# Mutating a nanobody against Helcococcus acylphosphatase

The target, acylphosphatase from Helcococcus: MSFWDLFKNKKAEEIPVFADSPLKAYECIFEGRVQGVGFRYTVFDYANKLNLQGWVKNLDNGNVEAVIQGPDEKVDHLIKMMDQYSFAKIEKLNKKEIAINEEFEGFEIR

The starting nanobody, numbered sequentially along the chain: QVQLQESGGGLVQAGGSLRLSCAASGSILVILLGGWYRQAPGKEREFVAGISLFGLTYYADSVKGRFTISRDNAKNTVYLQMNSLKPEDTAVYYCAVFGVDGDGGGGGGDGEREYWGQGTQVTVSS

Predicted complex (target, then binder):
Amino acid sequence: MSFWDLFKNKKAEEIPVFADSPLKAYECIFEGRVQGVGFRYTVFDYANKLNLQGWVKNLDNGNVEAVIQGPDEKVDHLIKMMDQYSFAKIEKLNKKEIAINEEFEGFEIR
Amino acid sequence: QVQLQESGGGLVQAGGSLRLSCAASGSILVILLGGWYRQAPGKEREFVAGISLFGLTYYADSVKGRFTISRDNAKNTVYLQMNSLKPEDTAVYYCAVFGVDGDGGGGGGDGEREYWGQGTQVTVSS
Repeated sequence: MSFWDLFKNKKAEEIPVFADSPLKAYECIFEGRVQGVGFRYTVFDYANKLNLQGWVKNLDNGNVEAVIQGPDEKVDHLIKMMDQYSFAKIEKLNKKEIAINEEFEGFEIR
Repeated sequence: QVQLQESGGGLVQAGGSLRLSCAASGSILVILLGGWYRQAPGKEREFVAGISLFGLTYYADSVKGRFTISRDNAKNTVYLQMNSLKPEDTAVYYCAVFGVDGDGGGGGGDGEREYWGQGTQVTVSS
């Protein structure tokens, strides 16, 4: 039995309202000590708390890739919080704006 | 090794309250998701409540409004406050923890592990 079925299907509770900001989508590549330390799950958790869309996955080279879509200030807040996550260490972040994907319904771990 | 210490179960009359605790110790670095499942005799184990690292909470419909899950990160402990208990809540309650294990985490994959407690009996009499 796995918590993942519950975790993947959760509905975010109401969160504090950020100021309005433009809807943006980003591809992010996180380099550093970012695998095996709970990083994907922490991104997923906070992305859902902020009601952001997209996904996060481990890459074979040890990096973490995420697509993060939502109000720009919420995306920036998520990234700031991940930099403060003490069990990981982001040494380099490549963040590139990409086209909005209207098919996203929530945030997932791949 | 990670050990889960469950406590707080017992016998209570309908309408009463109990508070379950689940303390994780050993090589665990952080609880990413902690929660409770329960199993009544002859039934499948069912989800009760869960809480994530950043405080998102999840409840089965049958316990919403009556049960409250919380956590103390400094103690690596998850709590379940159970109010307005009903005979239907009678079950063995199992703590479950999904967390980062300093002993076994590794690059390139799922370094996070799932742990289960031994269970604590909750019996609600009418």

All structures and binding effects here are computed rather than measured, so they may be mistaken.

## Trial 1: F98V

Q: The binder's F98, in CDR3, rests against the target's F3, W4 and Y41. What happens with valine in its place?

A: Predicted affinity is lower, so the starting design remains the baseline. V98 still meets F3 and W4 but no longer reaches Y41. The smaller side chain probably fills this aromatic cluster less completely.

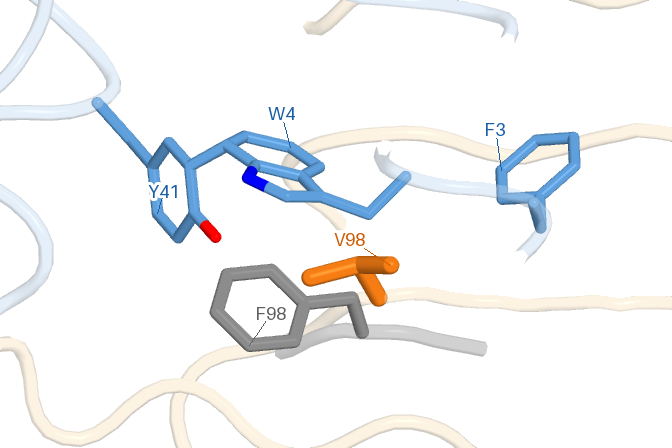
F98V, with the old side chain in gray, the new one in orange, and target residues F3, W4 and Y41 in blue. In every panel, a dashed line is a polar contact in that particular model; the text counts only contacts that most of the models share.

## Trial 2: E112Y

Q: E112 in CDR3 hydrogen-bonds to the backbone of target G38 and lies against G38 and Y41. How does tyrosine compare?

A: It gives lower predicted affinity, and E112 stays. The mutant cannot be placed reliably on the target, so there are no new contacts to interpret. A bulky ring may be a poor substitute for a carboxylate beside exposed backbone.

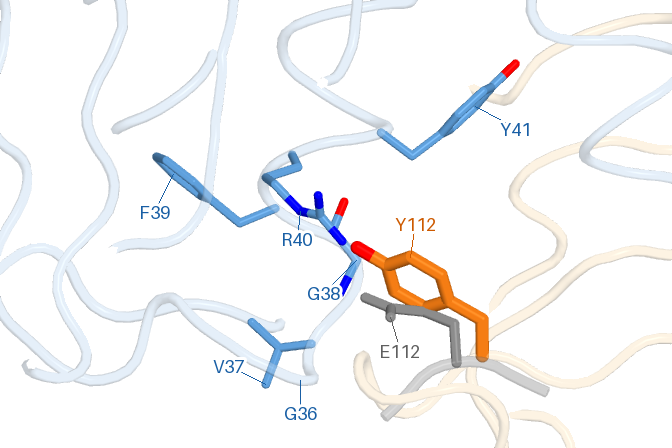
E112Y beside the target stretch from G36 to Y41.

## Trial 3: T57I/F98I/G108D

Q: Binder F98 contacts the target's F3, W4 and Y41, while T57 in CDR2 only grazes target E13 and G108 in CDR3 brushes target Q35. What do two isoleucines and an aspartate do?

A: Predicted affinity is lower, and the baseline stands. I57 has no stable contact, and D108 just skims the target's R40 and N58. Like valine, I98 keeps F3 and W4 but loses Y41, a plausible cause that this trial does not isolate.

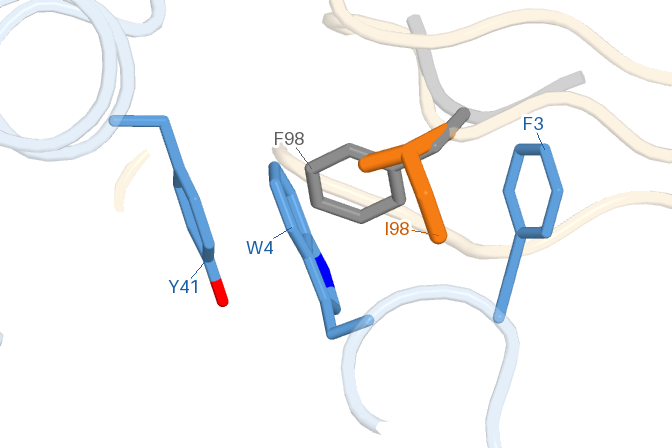
F98I with target residues F3, W4 and Y41.

## Trial 4: F54E

Q: F54 in CDR2 lies on a target helix at T42, D45 and Y46, and its backbone hydrogen-bonds to D45 and K49. What if it becomes glutamate?

A: Predicted affinity is much lower, so F54 is retained. No dependable binding geometry emerges. Glutamate removes a broad hydrophobic surface and would bring negative charge near target D45, both likely penalties.

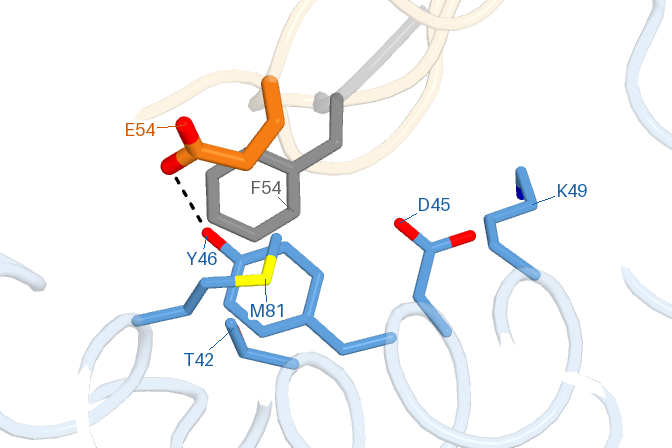
F54E with target residues T42, D45, Y46, K49 and M81.

## Trial 5: L32Y

Q: L32 in CDR1 sits against the target's G38 and Y41. How does tyrosine fare there?

A: The mutant has far lower predicted affinity and is set aside. Its position on the target is uncertain. One possibility is that the space beside G38 suits leucine's particular shape and cannot take a long, rigid ring.

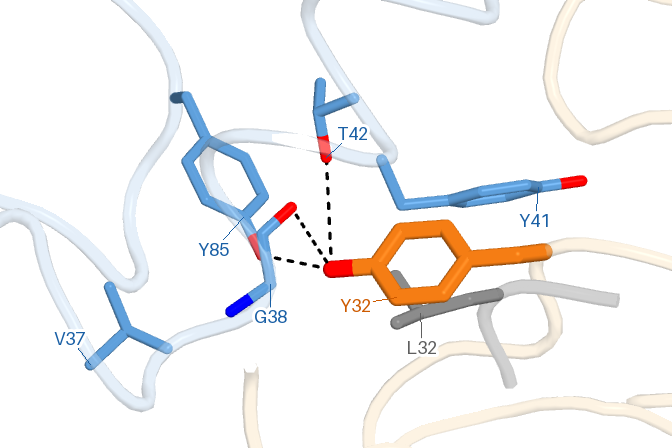
L32Y with target residues V37, G38, Y41, T42 and Y85.

## Trial 6: L32F/G108S/G111Q

Q: Binder L32, next to target G38 and Y41, now becomes phenylalanine. CDR3's G108 and G111, which lightly touch target Q35 and G36 respectively, become serine and glutamine. What follows?

A: Again predicted affinity is much lower, and none of the mutations is kept. The modelled complex is too uncertain to read. The result fits a poor tolerance for rings at binder position 32, though losing two flexible glycines could also matter.

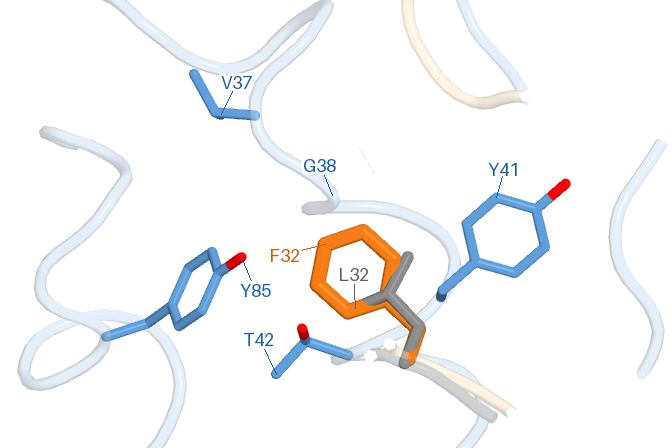
L32F with target residues V37, G38, Y41, T42 and Y85.

## Trial 7: L56V

Q: L56 in CDR2 leans on the target's N48 and K49. What does shortening it to valine do?

A: Predicted affinity comes out lower, leaving the baseline as it is. V56 touches K49 but not N48. It seems to give up reach without offering these polar neighbors anything in return.

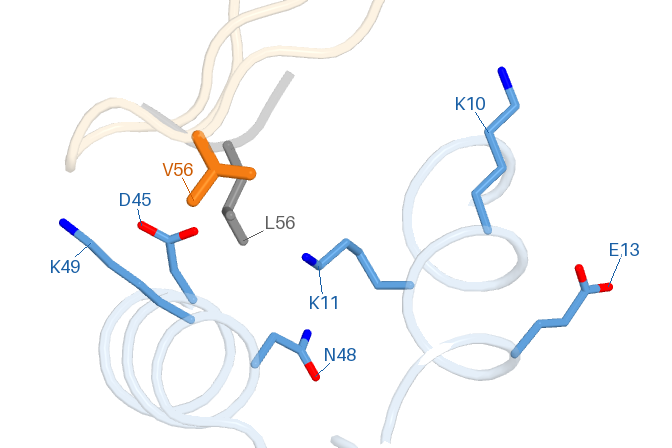
L56V with target residues including D45, N48 and K49.

## Trial 8: L29E

Q: L29 in CDR1 contacts the target's F87. Does glutamate make a difference?

A: Predicted affinity is about the same, and the baseline keeps leucine. E29 still lies against F87, and binder E112 gains a salt bridge to target R40. The contact with F87 may need little more than the short hydrocarbon stretch both side chains provide.

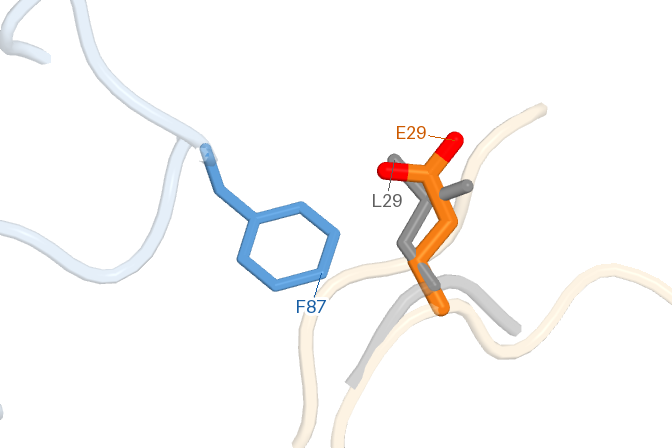
L29E beside target residue F87.

## Trial 9: L56N

Q: Binder L56, resting on target N48 and K49, changes to the similarly sized but polar asparagine. How does the design respond?

A: Predicted affinity is higher, and L56N enters the baseline. N56 stays against K49 and hydrogen-bonds to both the side chain and the backbone of target D45. An amide probably suits this polar helix face because it supplies hydrogen bonds that leucine and valine side chains cannot.

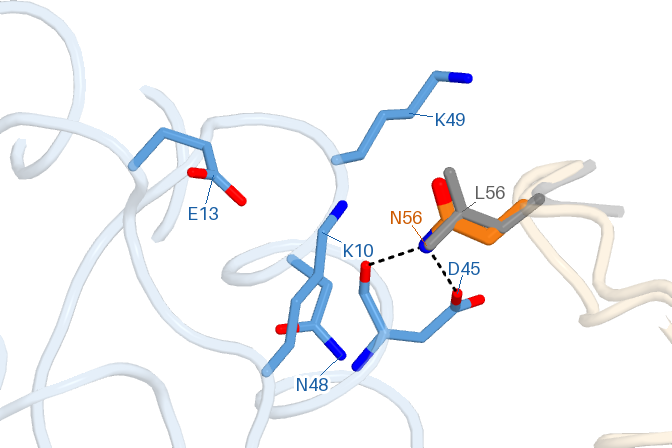
L56N with target residues including D45, N48 and K49.

## Trial 10: L29A/L32P/G108F

Q: In the binder, L29 touches target F87, L32 touches target G38 and Y41, and G108 has no consistent partner. What comes of alanine, proline and phenylalanine at these positions?

A: Predicted affinity falls far below the baseline's, and all three are dropped. There is no trustworthy structure of this complex. Proline is a reasonable suspect, since it constrains the CDR1 backbone at an already sensitive position, but the other mutations may contribute.

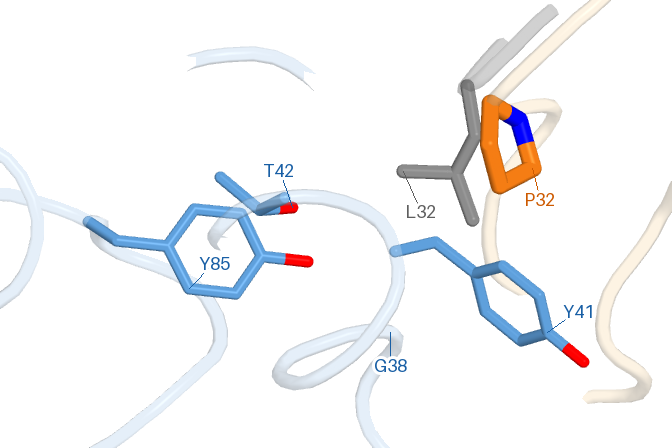
L32P with target residues G38, Y41, T42 and Y85.

## Trial 11: L32I/G105K/G107W

Q: Isoleucine replaces binder L32 against target G38 and Y41. Lysine and tryptophan replace G105 and G107, CDR3 residues with no lasting target contact. What is the effect?

A: The combination has much lower predicted affinity and is not adopted. I32 meets the target's F7 and Y41 but leaves G38, while K105 and W107 find no steady partner. Binder E112 also loses its hold on target G36 and G38. Even moving leucine's branch point may disturb this corner, although the CDR3 mutations could equally be responsible.

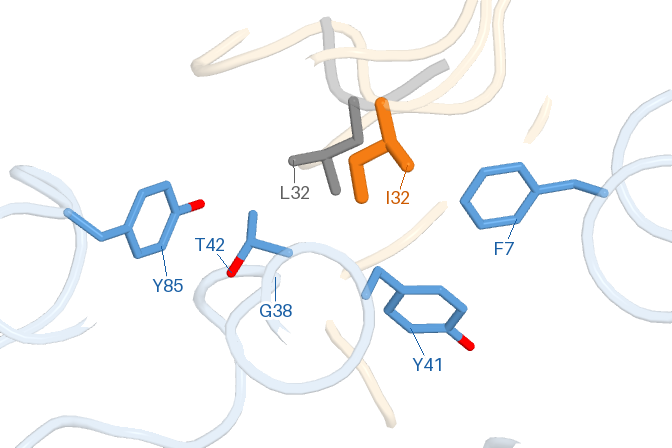
L32I with target residues F7, G38, Y41, T42 and Y85.

## Trial 12: L33F/G55E/T57I

Q: L33 in CDR1 contacts the target's F3 and F7, whereas G55 and T57 in CDR2 have no regular contacts. What happens when they become phenylalanine, glutamate and isoleucine?

A: Predicted affinity is higher, so all three join L56N in the baseline. F33 keeps F3 and F7 and adds the target's W4, Y41 and F44. The backbone of E55 hydrogen-bonds to target K49, I57 remains unengaged, and binder L32 slips off target G38. Fuller packing of the aromatic cluster is an appealing explanation, but F33 is not tested alone.

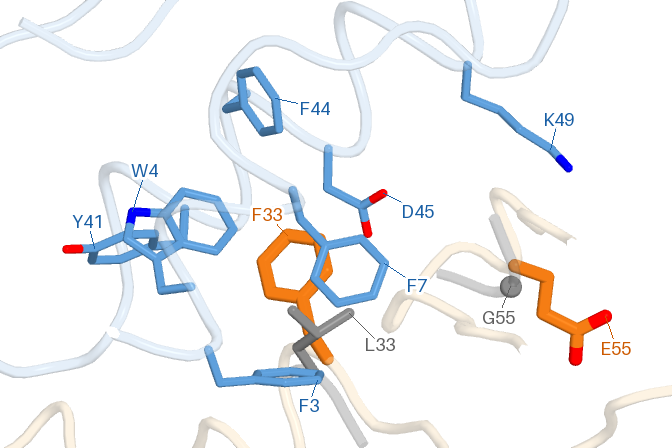
L33F and G55E with target residues F3, W4, F7, Y41, F44, D45 and K49.

## Trial 13: N56L/V100A/E114D

Q: Binder N56, hydrogen-bonded to target D45, returns to leucine. In CDR3, alanine replaces V100, which touches target V37, and aspartate replaces E114, which touches target S2 and F3 and bonds to F3's backbone. Where does that leave the design?

A: With lower predicted affinity, so the baseline holds. L56 rests on target N48 and K49 without the D45 hydrogen bonds. A100 still reaches V37, and D114 keeps the backbone bond while adding one to S2. Given trial 9, losing asparagine probably explains at least part of the decline.

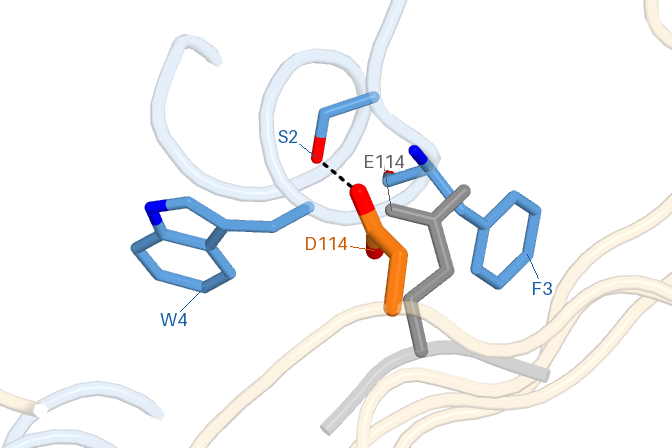
E114D with target residues S2, F3 and W4.

## Trial 14: S52P/F54G/Y58N

Q: In CDR2, S52 hydrogen-bonds to target D45, F54 covers target T42, D45, Y46 and M82, and Y58 lies along target F7 and K10. How do proline, glycine and asparagine compare?

A: Predicted affinity is far lower, and the set is discarded. The binder's placement is unresolved, so any reason rests on chemistry alone. Proline lacks serine's hydroxyl and two aromatic rings disappear, which likely strips away much of CDR2's binding surface.

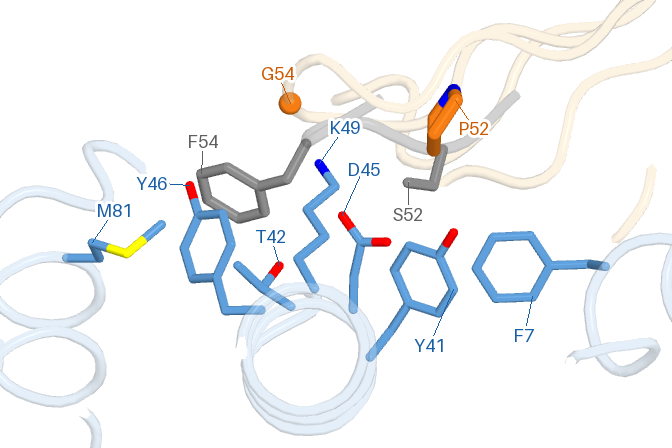
F54G and S52P with target residues including F7, T42, D45 and Y46.

## Trial 15: G50A/F54E/F98V

Q: G50 in CDR2 hardly reaches target F7, binder F54 covers the helix around target D45 and Y46, and binder F98 meets target F3, W4 and Y41. What do alanine, glutamate and valine do together?

A: They give much lower predicted affinity, and none carries forward. A50 settles against F7, and V98 keeps all three aromatic partners this time. E54 touches and hydrogen-bonds to Y46 but loses target T42, D45, K49 and M82, while binder L53 loses its backbone bond to D45. F54E and F98V are each unfavorable alone, so both may contribute.

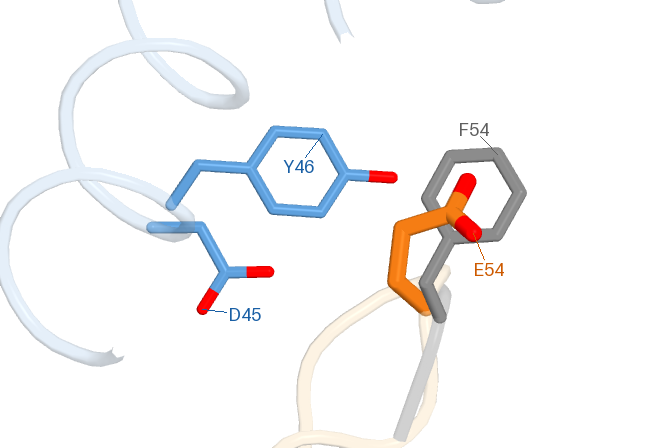
F54E with target residues D45 and Y46, the old binder superimposed on the new pose.

## Trial 16: F54W/N56F/Y58R

Q: Binder F54 and N56 both engage target D45 and K49, and binder Y58 contacts target F7 and K10. What if they become tryptophan, phenylalanine and arginine?

A: Predicted affinity is lower, and the baseline is unchanged. W54 reaches target M81 but gives up T42 and the backbone bonds to D45 and K49. F56 retains only K49. R58 bonds to the backbone of target L6, yet sits near the like charge of K10. The lost hydrogen bonds around D45 may outweigh the new contacts.

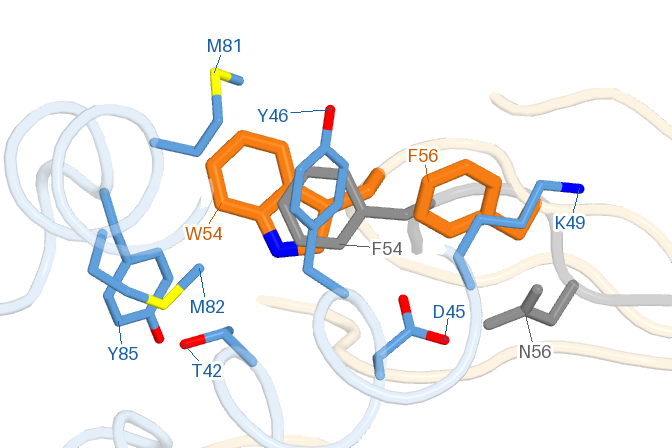
F54W and N56F with target residues including T42, D45, Y46, K49, M81 and M82.

## Trial 17: F98V

Q: Binder F98 now shares the target's F3, W4 and Y41 with binder F33. How does valine at position 98 fare in this setting?

A: Predicted affinity is much lower, so F98 stays. V98 touches only W4, and a backbone hydrogen bond between binder G111 and target G36 disappears. The ring at position 33 apparently cannot stand in for the one at 98.

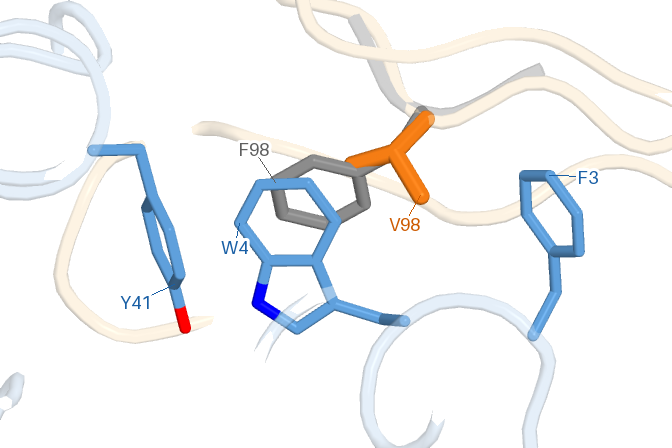
F98V with target residues F3, W4 and Y41.

## Trial 18: G35K/Y58R/G106K

Q: G35 in CDR1 just brushes target F3, binder Y58 lies against target F7 and K10, and G106 in CDR3 has no stable contact. What do three positively charged replacements bring?

A: Predicted affinity is much higher, and all three enter the baseline. K35 lies along target F3 and L6 and hydrogen-bonds to F3's backbone. R58 rests on target L6 and F7, bonding to both backbones and to N9. K106 finds no steady partner, and binder Y37 and E114 each lose an interaction with F3.

Long side chains with hydrogen-bond donors at their tips plausibly suit this mix of hydrophobic residues and backbone carbonyls. Still, no single mutation can take the credit, and Y58R also appears in the unfavorable combination of trial 16.

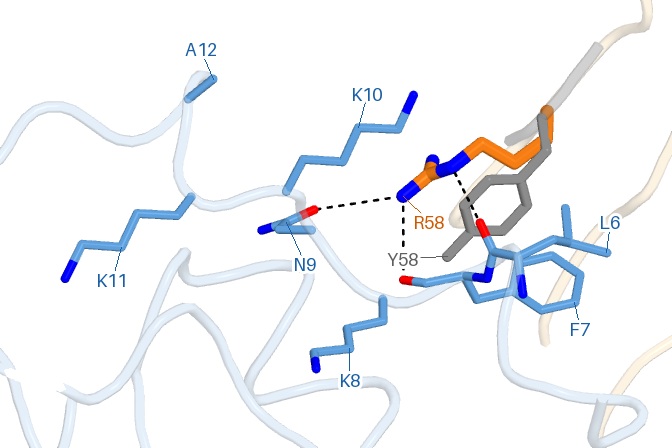
Y58R beside the target stretch from L6 to A12.

## The final design: L33F/G35K/G55E/L56N/T57I/Y58R/G106K

The best design combines the mutations of trials 9, 12 and 18. Its predicted affinity is much higher than the starting nanobody's, and its interface is modelled with confidence.

The final sequence: QVQLQESGGGLVQAGGSLRLSCAASGSILVILFGKWYRQAPGKEREFVAGISLFENIRYADSVKGRFTISRDNAKNTVYLQMNSLKPEDTAVYYCAVFGVDGDGGKGGGDGEREYWGQGTQVTVSS

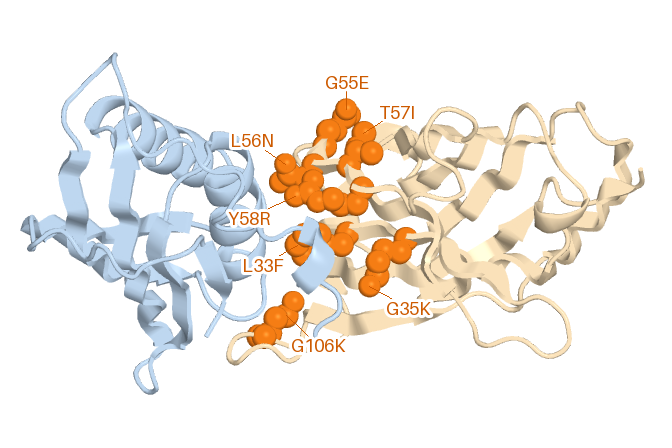
The whole final complex, with the target in pale blue, the binder in pale orange, and side chains that differ from the start as orange spheres.

## What this target wants from a binder

The predictions favor aromatic packing against the target's F3, W4, F7, Y41 and F44. Phenylalanines at binder positions 33 and 98 provide it, with the more direct evidence for F98. Along the target's F3 to N9, they favor a combination including K35 and R58, whose long side chains both pack and donate hydrogen bonds.

On the target helix around D45, the preferred arrangement is phenylalanine at binder position 54, surrounded by hydrogen bonds from S52, N56 and the CDR2 backbone. L56N is the only mutation that raises predicted affinity when tested alone. Near the target's G38 and Y41, the predictions favor keeping leucine at binder position 32 and glutamate at 112, which in the final design bonds to the target backbone and pairs with R40. Binder position 29 accepts either leucine or glutamate.

The changes to avoid, by these predictions, are shrinking binder F98, putting an acid at 54, returning to a hydrophobic side chain at 56, and placing tyrosine at 112. Every design that replaces L32 also has much lower predicted affinity, although only tyrosine is tested there on its own.